# Side-chain preferences of an antibody Fv against a DUF551 protein

A lone arginine stands among the acidic and hydrophobic residues of the site examined here, on a DUF551 domain-containing protein from Enterobacterales. All structures and binding effects described are computed from models of the complex, not measured.

Target sequence: MQGTNWVKVSERLPENGEQVLVVDIDGFIYLATHEYCSFQIITKEDGELIETVARFVTHWMPLPPIPEGE

Starting antibody Fv: VH: EVQLVQSGAEVKKPGESLKISCKGSGYSSTNYYDGWVRQMPGKGLEWMGYIIPYKNRTRYSEKFKVQVTISADKSISTAYLQWSSLKASDTAMYYCARGDKFEGSPDSDFVWGQGTLVTVSS VL: DIVMTQTPLSLSVTPGQPASISCRSSQSLLEYNGKNQLHWYLQKPGQSPQLLIYEASNRASGVPDRFSGSGSGTDFTLKISRVEAEDVGVYYCMQDLTSIPTFGQGTKVEIK

A model of the two together, with the target as the first chain:
Amino acid sequence: MQGTNWVKVSERLPENGEQVLVVDIDGFIYLATHEYCSFQIITKEDGELIETVARFVTHWMPLPPIPEGE
Amino acid sequence: EVQLVQSGAEVKKPGESLKISCKGSGYSSTNYYDGWVRQMPGKGLEWMGYIIPYKNRTRYSEKFKVQVTISADKSISTAYLQWSSLKASDTAMYYCARGDKFEGSPDSDFVWGQGTLVTVSS
Amino acid sequence: DIVMTQTPLSLSVTPGQPASISCRSSQSLLEYNGKNQLHWYLQKPGQSPQLLIYEASNRASGVPDRFSGSGSGTDFTLKISRVEAEDVGVYYCMQDLTSIPTFGQGTKVEIK
Repeated sequence: MQGTNWVKVSERLPENGEQVLVVDIDGFIYLATHEYCSFQIITKEDGELIETVARFVTHWMPLPPIPEGE
Repeated sequence: EVQLVQSGAEVKKPGESLKISCKGSGYSSTNYYDGWVRQMPGKGLEWMGYIIPYKNRTRYSEKFKVQVTISADKSISTAYLQWSSLKASDTAMYYCARGDKFEGSPDSDFVWGQGTLVTVSS
Repeated sequence: DIVMTQTPLSLSVTPGQPASISCRSSQSLLEYNGKNQLHWYLQKPGQSPQLLIYEASNRASGVPDRFSGSGSGTDFTLKISRVEAEDVGVYYCMQDLTSIPTFGQGTKVEIK
């Protein structure tokens, strides 16, 4: 099980429009925007950036605070 | 035009090793996975596991976890299924199937290889 | 593992007659996105499996409209409104809600 910051998608979903980190069943982490029970991400296909939907998402967490000082 | 071409049929004896291959062509995405599916004679389809070559991640069904090794060489778009010691019960047709990890259209639309018949007889 | 149970396991059909195949899962296949991760495949004799229906009710490209799927949650049905000779083979339901998919046992469809 991952650390205590992660929320299971089966327990609750983020607010619509909220930017979050997601982790999938294979352990890969993505930056995503949650909209209506989908996690929108950006990928690169054939050299182009594409919006797509992450699959097999198991957990999400709020973005960490931006580091101070820079 | 995406194709998966598998290595040819094999006739083996119990205790021998074997490595079969599945080579892809016409697929430019790096976000794919190659799975292996077993079909014993007269029986149904069973997923064995998969590999995500560009992320070096492999997963196995519990049934097959210690029986086979799944590997890949991404530089030649090839996945492998390997046994260190074959048993007569490994006699089956073996299919490879390539899917896309992300949903741009349904991932249920795998590209399938033609199958590799493995016969293990004493 | 999610267990997929098909009924019947064998079906003998007069050409032109309907056929119906049931698939039940041990857990709900309804994903958090509202889609059922249940798919139907046909394996014709001597061929690799081919997709017929995805996400319970959507026909794959090139699949004739005599094939239809329905159901949600744990109970799913594939229907062939008029069985033709080219429809012989083994039909499988498959779930991919988990990273390792699982198939049902298969339903062999034969022409009588």

HC and LC mark the binder's heavy and light chains, and residues without either label belong to the target. Numbering is sequential along each chain and follows no antibody scheme. Each design is built on, and compared with, the baseline, meaning the best design so far.

At the start, HC Tyr50, HC Arg57, HC Arg59 and HC Lys101 surround the target's Asp26. HC Phe102 rests against the strand residues Tyr30, Ile41, Thr43 and Thr52, while LC Asp96 pairs with the lone arginine, Arg55.

## 1. HC Arg57Asn and LC Tyr32Trp

HC Arg57Asn with LC Tyr32Trp leaves predicted binding about the same, and the baseline stands. HC Arg57 hydrogen-bonds to the Asp26 backbone and lies against Phe28, while LC Tyr32 covers Val9, Cys37 and Phe39. The variant cannot be placed reliably, so whether its side chains take over these roles is unknown.

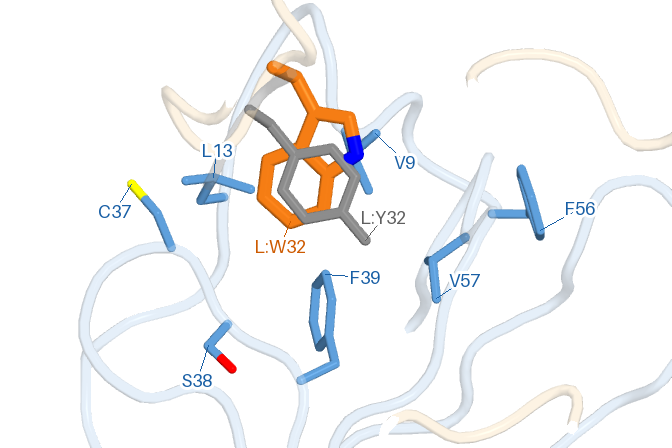
LC Tyr32Trp near Val9, Cys37 and Phe39, with the old side chain gray, the new one orange and target residues blue. Each close-up shows one of several predicted models, with close polar atoms joined by dashes; the text goes by what most predictions agree on, which may be fewer bonds.

## 2. HC Tyr50Val and LC Ser99Ile

Combining HC Tyr50Val and LC Ser99Ile is predicted to weaken binding. In the baseline, HC Tyr50 hydrogen-bonds to Asp26 and LC Ser99 touches Ile25. Valine lacks tyrosine's reach and hydroxyl, a plausible cost, although the new pose is uncertain.

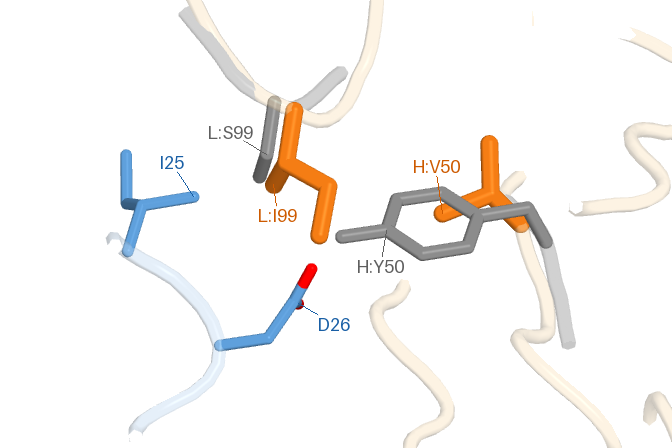
HC Tyr50Val and LC Ser99Ile, overlaid on the baseline pose beside Ile25 and Asp26.

## 3. HC Arg57Asp and LC Leu97Trp

The design carrying HC Arg57Asp and LC Leu97Trp is inferior by the score. No dependable pose emerges, but an aspartate replacing the arginine beside Asp26 could be repelled. LC Leu97 only grazes Phe56, and the tryptophan's effect is unresolved.

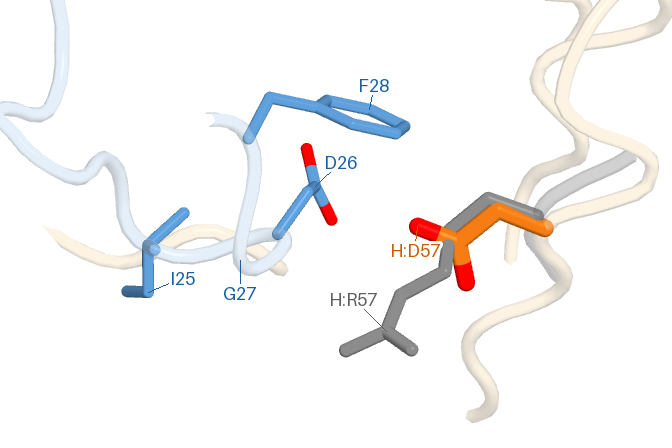
HC Arg57Asp, overlaid on the baseline pose near Asp26 and Phe28.

## 4. HC Lys101Tyr and LC Asp96Glu

HC Lys101Tyr and LC Asp96Glu are together expected to enhance affinity greatly, and both enter the baseline. The lysine's salt bridge to Asp26 gives way to a tyrosine that hydrogen-bonds to Asp24 and Asp26 and packs against Asp24, Phe28 and Phe56. A ring bearing a hydroxyl seems well matched to this acidic and aromatic patch. LC Glu96 keeps the Arg55 salt bridge with a longer side chain and may share the credit. Nearby, HC Asp100 gains a backbone hydrogen bond to Arg55, and LC Ser99 shifts from Ile25 to Phe56.

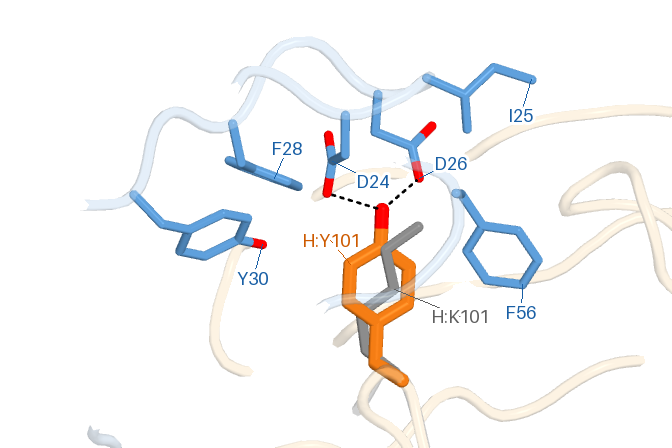
HC Lys101Tyr among Asp24, Asp26, Phe28 and Phe56.

## 5. HC Ser28Arg and HC Phe102Leu

Weaker binding is predicted for HC Ser28Arg with HC Phe102Leu. Either residue at HC 28 merely brushes Asp46. Leucine retains Tyr30, Ile41 and Thr52 but loses Thr43, and HC Tyr101 stops packing against Asp24 and Phe56. The smaller side chain probably covers the strands less well.

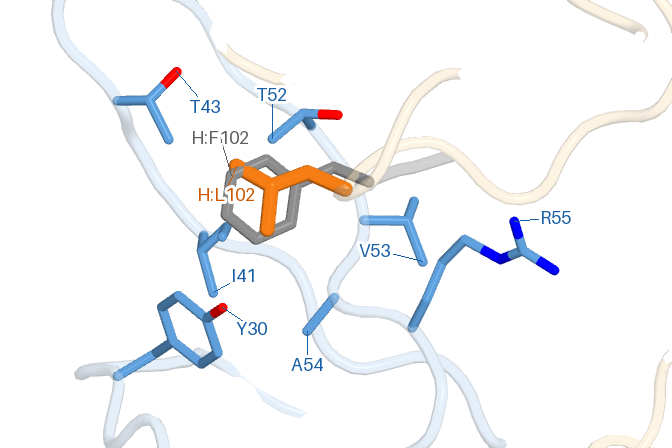
HC Phe102Leu with Tyr30, Ile41, Thr43 and Thr52.

## 6. HC Lys55Asp and HC Phe102Val

HC Lys55Asp plus HC Phe102Val is far inferior by the score. The original residues lie against Phe28 and the strand patch around Ile41, respectively. Both replacements are shorter and may forfeit that packing, though the modelled complex is too uncertain to confirm it.

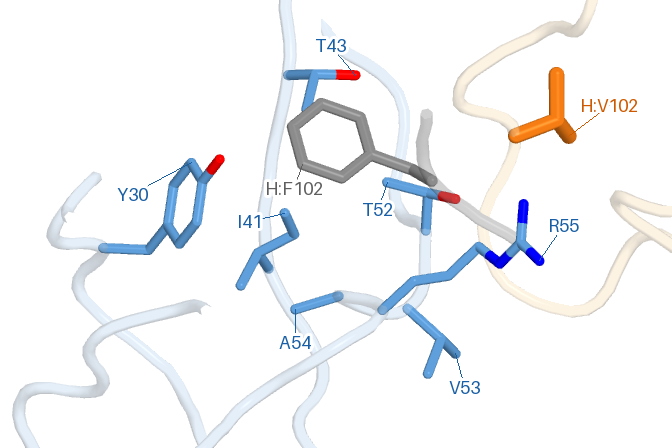
HC Phe102Val, overlaid on the baseline pose near Tyr30, Ile41 and Thr52.

## 7. HC Tyr33Arg and LC Ser99Arg

Introducing HC Tyr33Arg and LC Ser99Arg is predicted to strengthen binding, and both are carried forward. Where serine touched Phe56, LC Arg99 forms a salt bridge with Asp26, lies along Ile25 and hydrogen-bonds to its backbone. A long cation plausibly suits this acidic loop. HC Arg33 packs against Phe56, which tyrosine scarcely reached, but brings positive charge close to Arg55, so its net contribution is unclear.

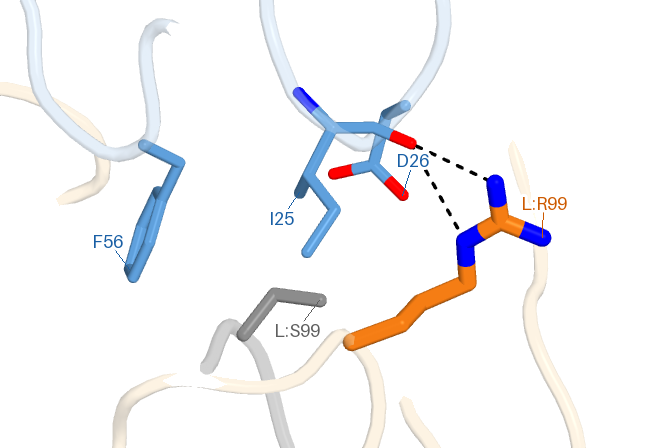
LC Ser99Arg beside Ile25, Asp26 and Phe56.

## 8. HC Ile52Leu and HC Phe102Trp

HC Ile52Leu with HC Phe102Trp is expected to reduce affinity. Leucine preserves the Phe28 contact, and tryptophan keeps phenylalanine's partners while adding Ala54. HC Glu103 loses its backbone hydrogen bond to Thr52, but polar contacts appear elsewhere, so the contacts do not readily explain the result.

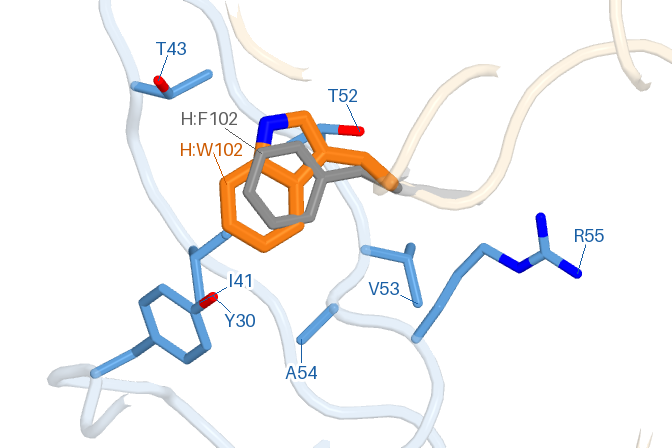
HC Phe102Trp with Tyr30, Ile41, Thr52 and Ala54.

## 9. HC Ser29His and HC Phe102Ser

A large loss of affinity is expected from HC Ser29His and HC Phe102Ser. Neither new residue holds a stable contact with the target. The hydrogen bond from HC 29 to Glu45 disappears, as does all the packing at HC 102, where serine is presumably too small and polar.

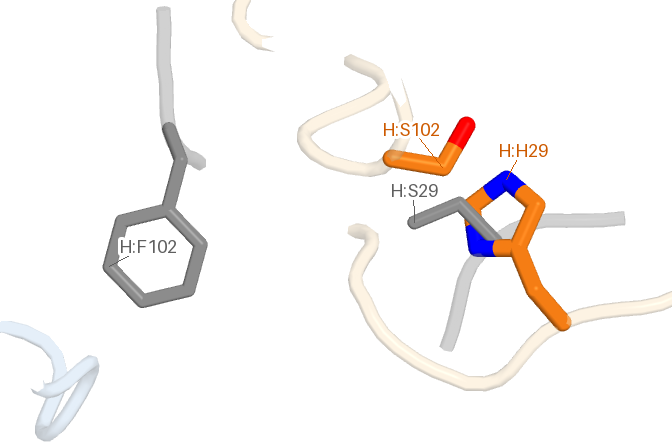
HC Ser29His and HC Phe102Ser, with the old binder overlaid on the new pose and no target residue near enough to draw.

## 10. HC Tyr54Ala and LC Glu96Tyr

HC Tyr54Ala and LC Glu96Tyr are predicted to weaken binding sharply. HC 54 has no persistent target contact in either form. LC Tyr96 still meets Phe56, but exchanges the Arg55 salt bridge for a backbone hydrogen bond, while HC Asp100 and HC Glu103 lose backbone bonds to Arg55 and Thr52, respectively. The missing charge pair is a likely cause, although the alanine could act indirectly.

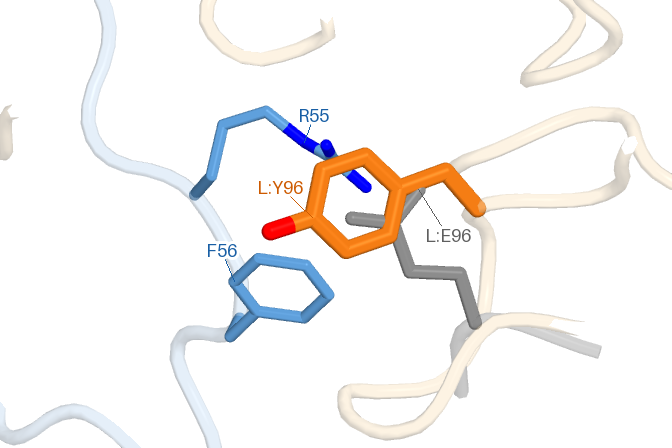
LC Glu96Tyr beside Arg55 and Phe56.

## 11. HC Glu103Asp and LC Arg99Phe

By the score, HC Glu103Asp with LC Arg99Phe is inferior to the baseline. Aspartate maintains the backbone pairing with Val53 but drops the bond to Thr52. Phenylalanine still touches Ile25, yet cannot supply arginine's hydrogen bond or its salt bridge to Asp26. Either loss could matter.

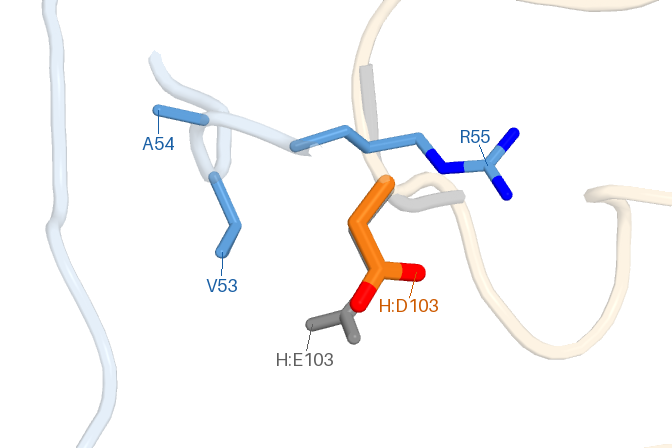
HC Glu103Asp alongside Val53, Ala54 and Arg55.

## 12. HC Asn31Asp and HC Tyr101Lys

Pairing HC Asn31Asp with HC Tyr101Lys is expected to reduce affinity greatly. Asparagine's hydrogen bonds to Glu45 and the Lys44 backbone vanish, perhaps because aspartate lacks a donor and repels Glu45. Lysine replaces tyrosine's hydrogen bonds with salt bridges to Asp24 and Asp26 and still touches Phe28. Read with design 4, this suggests that the ring serves better than a charge, though neither design isolates it.

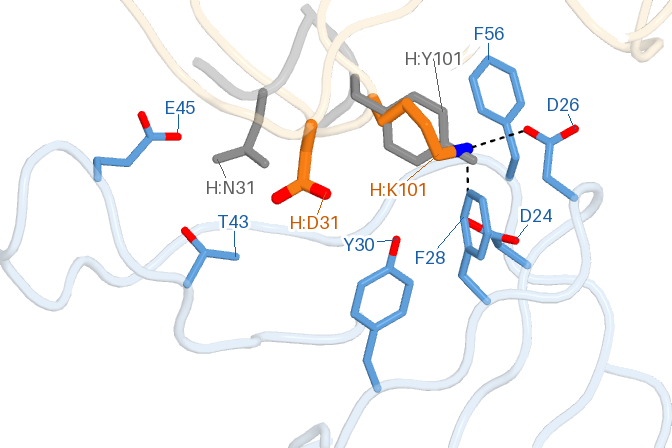
HC Asn31Asp and HC Tyr101Lys with Asp24, Asp26, Phe28 and Glu45.

## 13. HC Glu103Met and LC Asn33Met

HC Glu103Met with LC Asn33Met is level with the baseline by the score and is not retained. Methionine reproduces glutamate's backbone bonds to Thr52 and Val53 and its packing against Val53 and Arg55, so negative charge appears dispensable at HC 103. LC 33 trades a glancing contact with Cys37 for packing against Ser38.

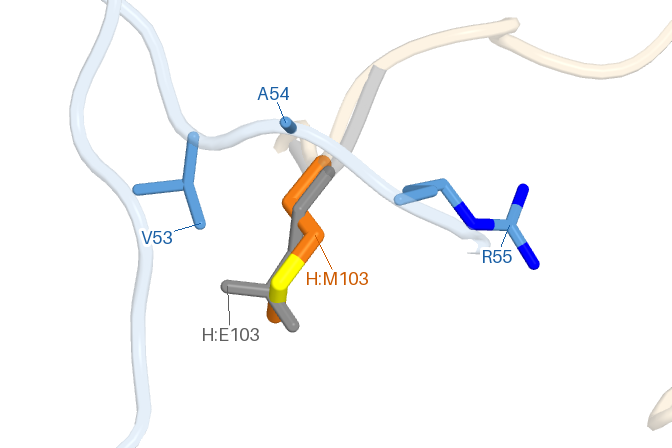
HC Glu103Met next to Val53, Ala54 and Arg55.

## 14. HC Ile52Phe and HC Asp100Tyr

Much weaker binding is predicted with HC Ile52Phe and HC Asp100Tyr. HC 52 contacts Phe28 before and after, whereas HC Tyr100 loses the backbone hydrogen bond to Arg55 and hardly meets that residue. Added bulk may disturb the loops, but the contacts alone do not account for so large an effect.

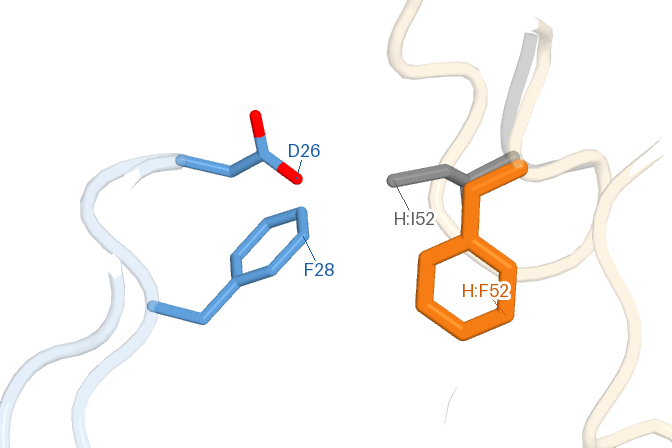
HC Ile52Phe near Asp26 and Phe28.

## 15. HC Glu103Lys and LC Arg99Lys

The substitutions HC Glu103Lys and LC Arg99Lys are expected to reduce affinity. HC Lys103 loses the backbone bonds to Thr52 and Val53, possibly through repulsion by Arg55. LC Lys99 keeps only the packing against Ile25, suggesting that positive charge alone does not reproduce arginine's polar contacts.

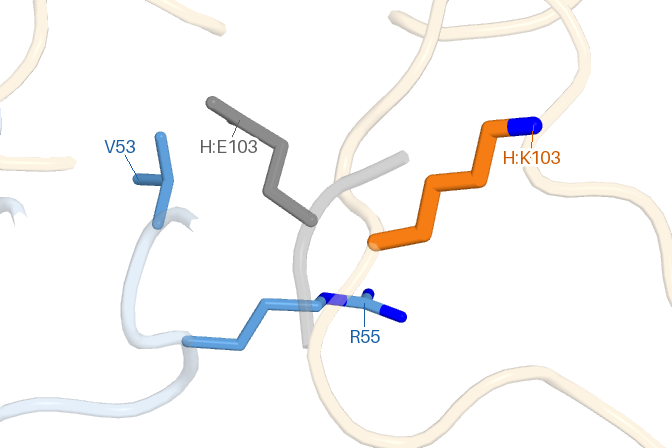
HC Glu103Lys with Val53 and Arg55.

## 16. HC Lys55Trp and LC Arg99Met

HC Lys55Trp combined with LC Arg99Met is inferior by the score. Tryptophan extends the packing from Phe28 to Tyr30, and methionine lies against Ile25, Asp26 and Phe56. However, Asp26 loses its salt bridge to LC 99 and its hydrogen bond from HC Tyr101, and the extra nonpolar contact apparently fails to compensate.

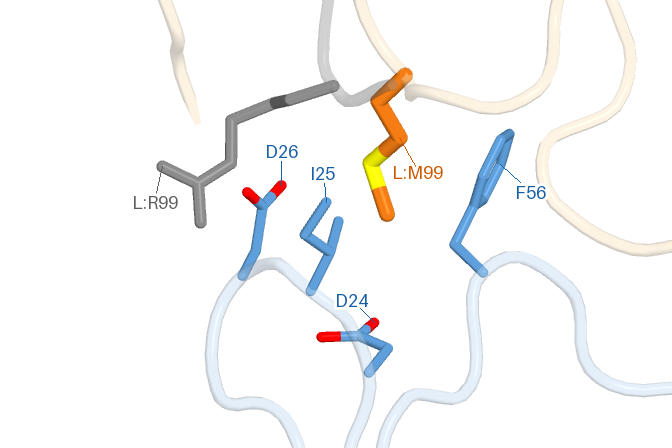
LC Arg99Met near Ile25, Asp26 and Phe56, with the old binder overlaid on the new pose.

## 17. HC Arg33Tyr and HC Arg57Phe

HC Arg33Tyr with HC Arg57Phe is predicted to strengthen binding and becomes the baseline. Restoring tyrosine sacrifices packing against Phe56 but removes the positive charge beside Arg55, hinting that LC Arg99 drove the gain in design 7. HC Phe57 gives up arginine's hydrogen bond to the Asp26 backbone and rests against Asp26 and Phe28. Meanwhile, HC Tyr101 switches a hydrogen bond from Asp26 to Tyr30. Reduced repulsion, aromatic packing or both may be responsible.

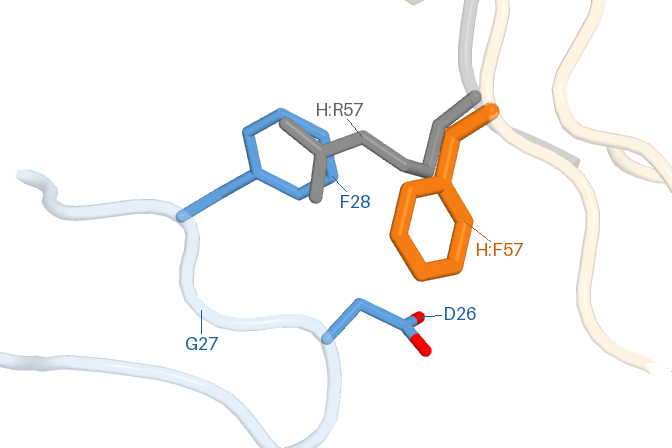
HC Arg57Phe beside Asp26, Gly27 and Phe28.

## What the predictions favor

Design 17 is the best overall and is far superior to the start by the score. It carries HC Arg57Phe, HC Lys101Tyr, LC Asp96Glu and LC Ser99Arg, and its interface is modelled with confidence.

Final sequence: VH: EVQLVQSGAEVKKPGESLKISCKGSGYSSTNYYDGWVRQMPGKGLEWMGYIIPYKNFTRYSEKFKVQVTISADKSISTAYLQWSSLKASDTAMYYCARGDYFEGSPDSDFVWGQGTLVTVSS VL: DIVMTQTPLSLSVTPGQPASISCRSSQSLLEYNGKNQLHWYLQKPGQSPQLLIYEASNRASGVPDRFSGSGSGTDFTLKISRVEAEDVGVYYCMQELTRIPTFGQGTKVEIK

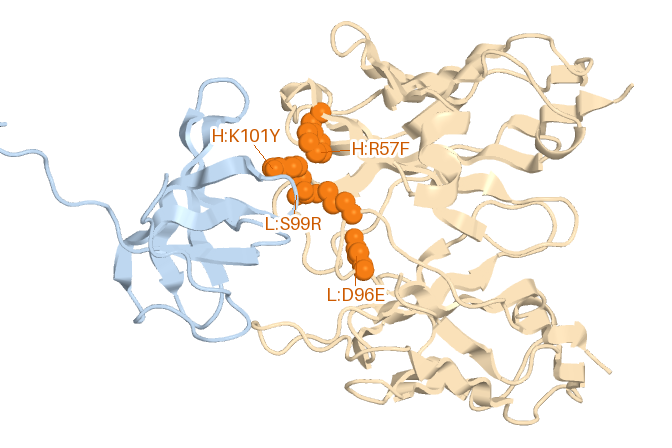
The final complex, with the target pale blue, the binder pale orange and side chains that differ from the start as orange spheres.

Because the substitutions come in pairs, preferences at single positions remain inferences. Around Asp24 and Asp26, the predictions favor tyrosine at HC 101 and arginine at LC 99, which finally bridges both aspartates, supported by HC Tyr50 and HC Arg59. HC 57 accommodates an aromatic ring against Phe28. On the strand patch around Ile41, phenylalanine is preferred at HC 102, since every design with a smaller or larger residue there scores lower. Arg55 is best served by an acid at LC 96, with HC Asp100 retained and a residue at HC 103, such as glutamate or methionine, that preserves the backbone bonds to Thr52 and Val53.

The predictions disfavor acids facing Asp26 or Glu45, added positive charge beside Arg55, extra bulk at HC 52 and HC 100 together, and nonpolar packing gained at the expense of the LC salt bridges.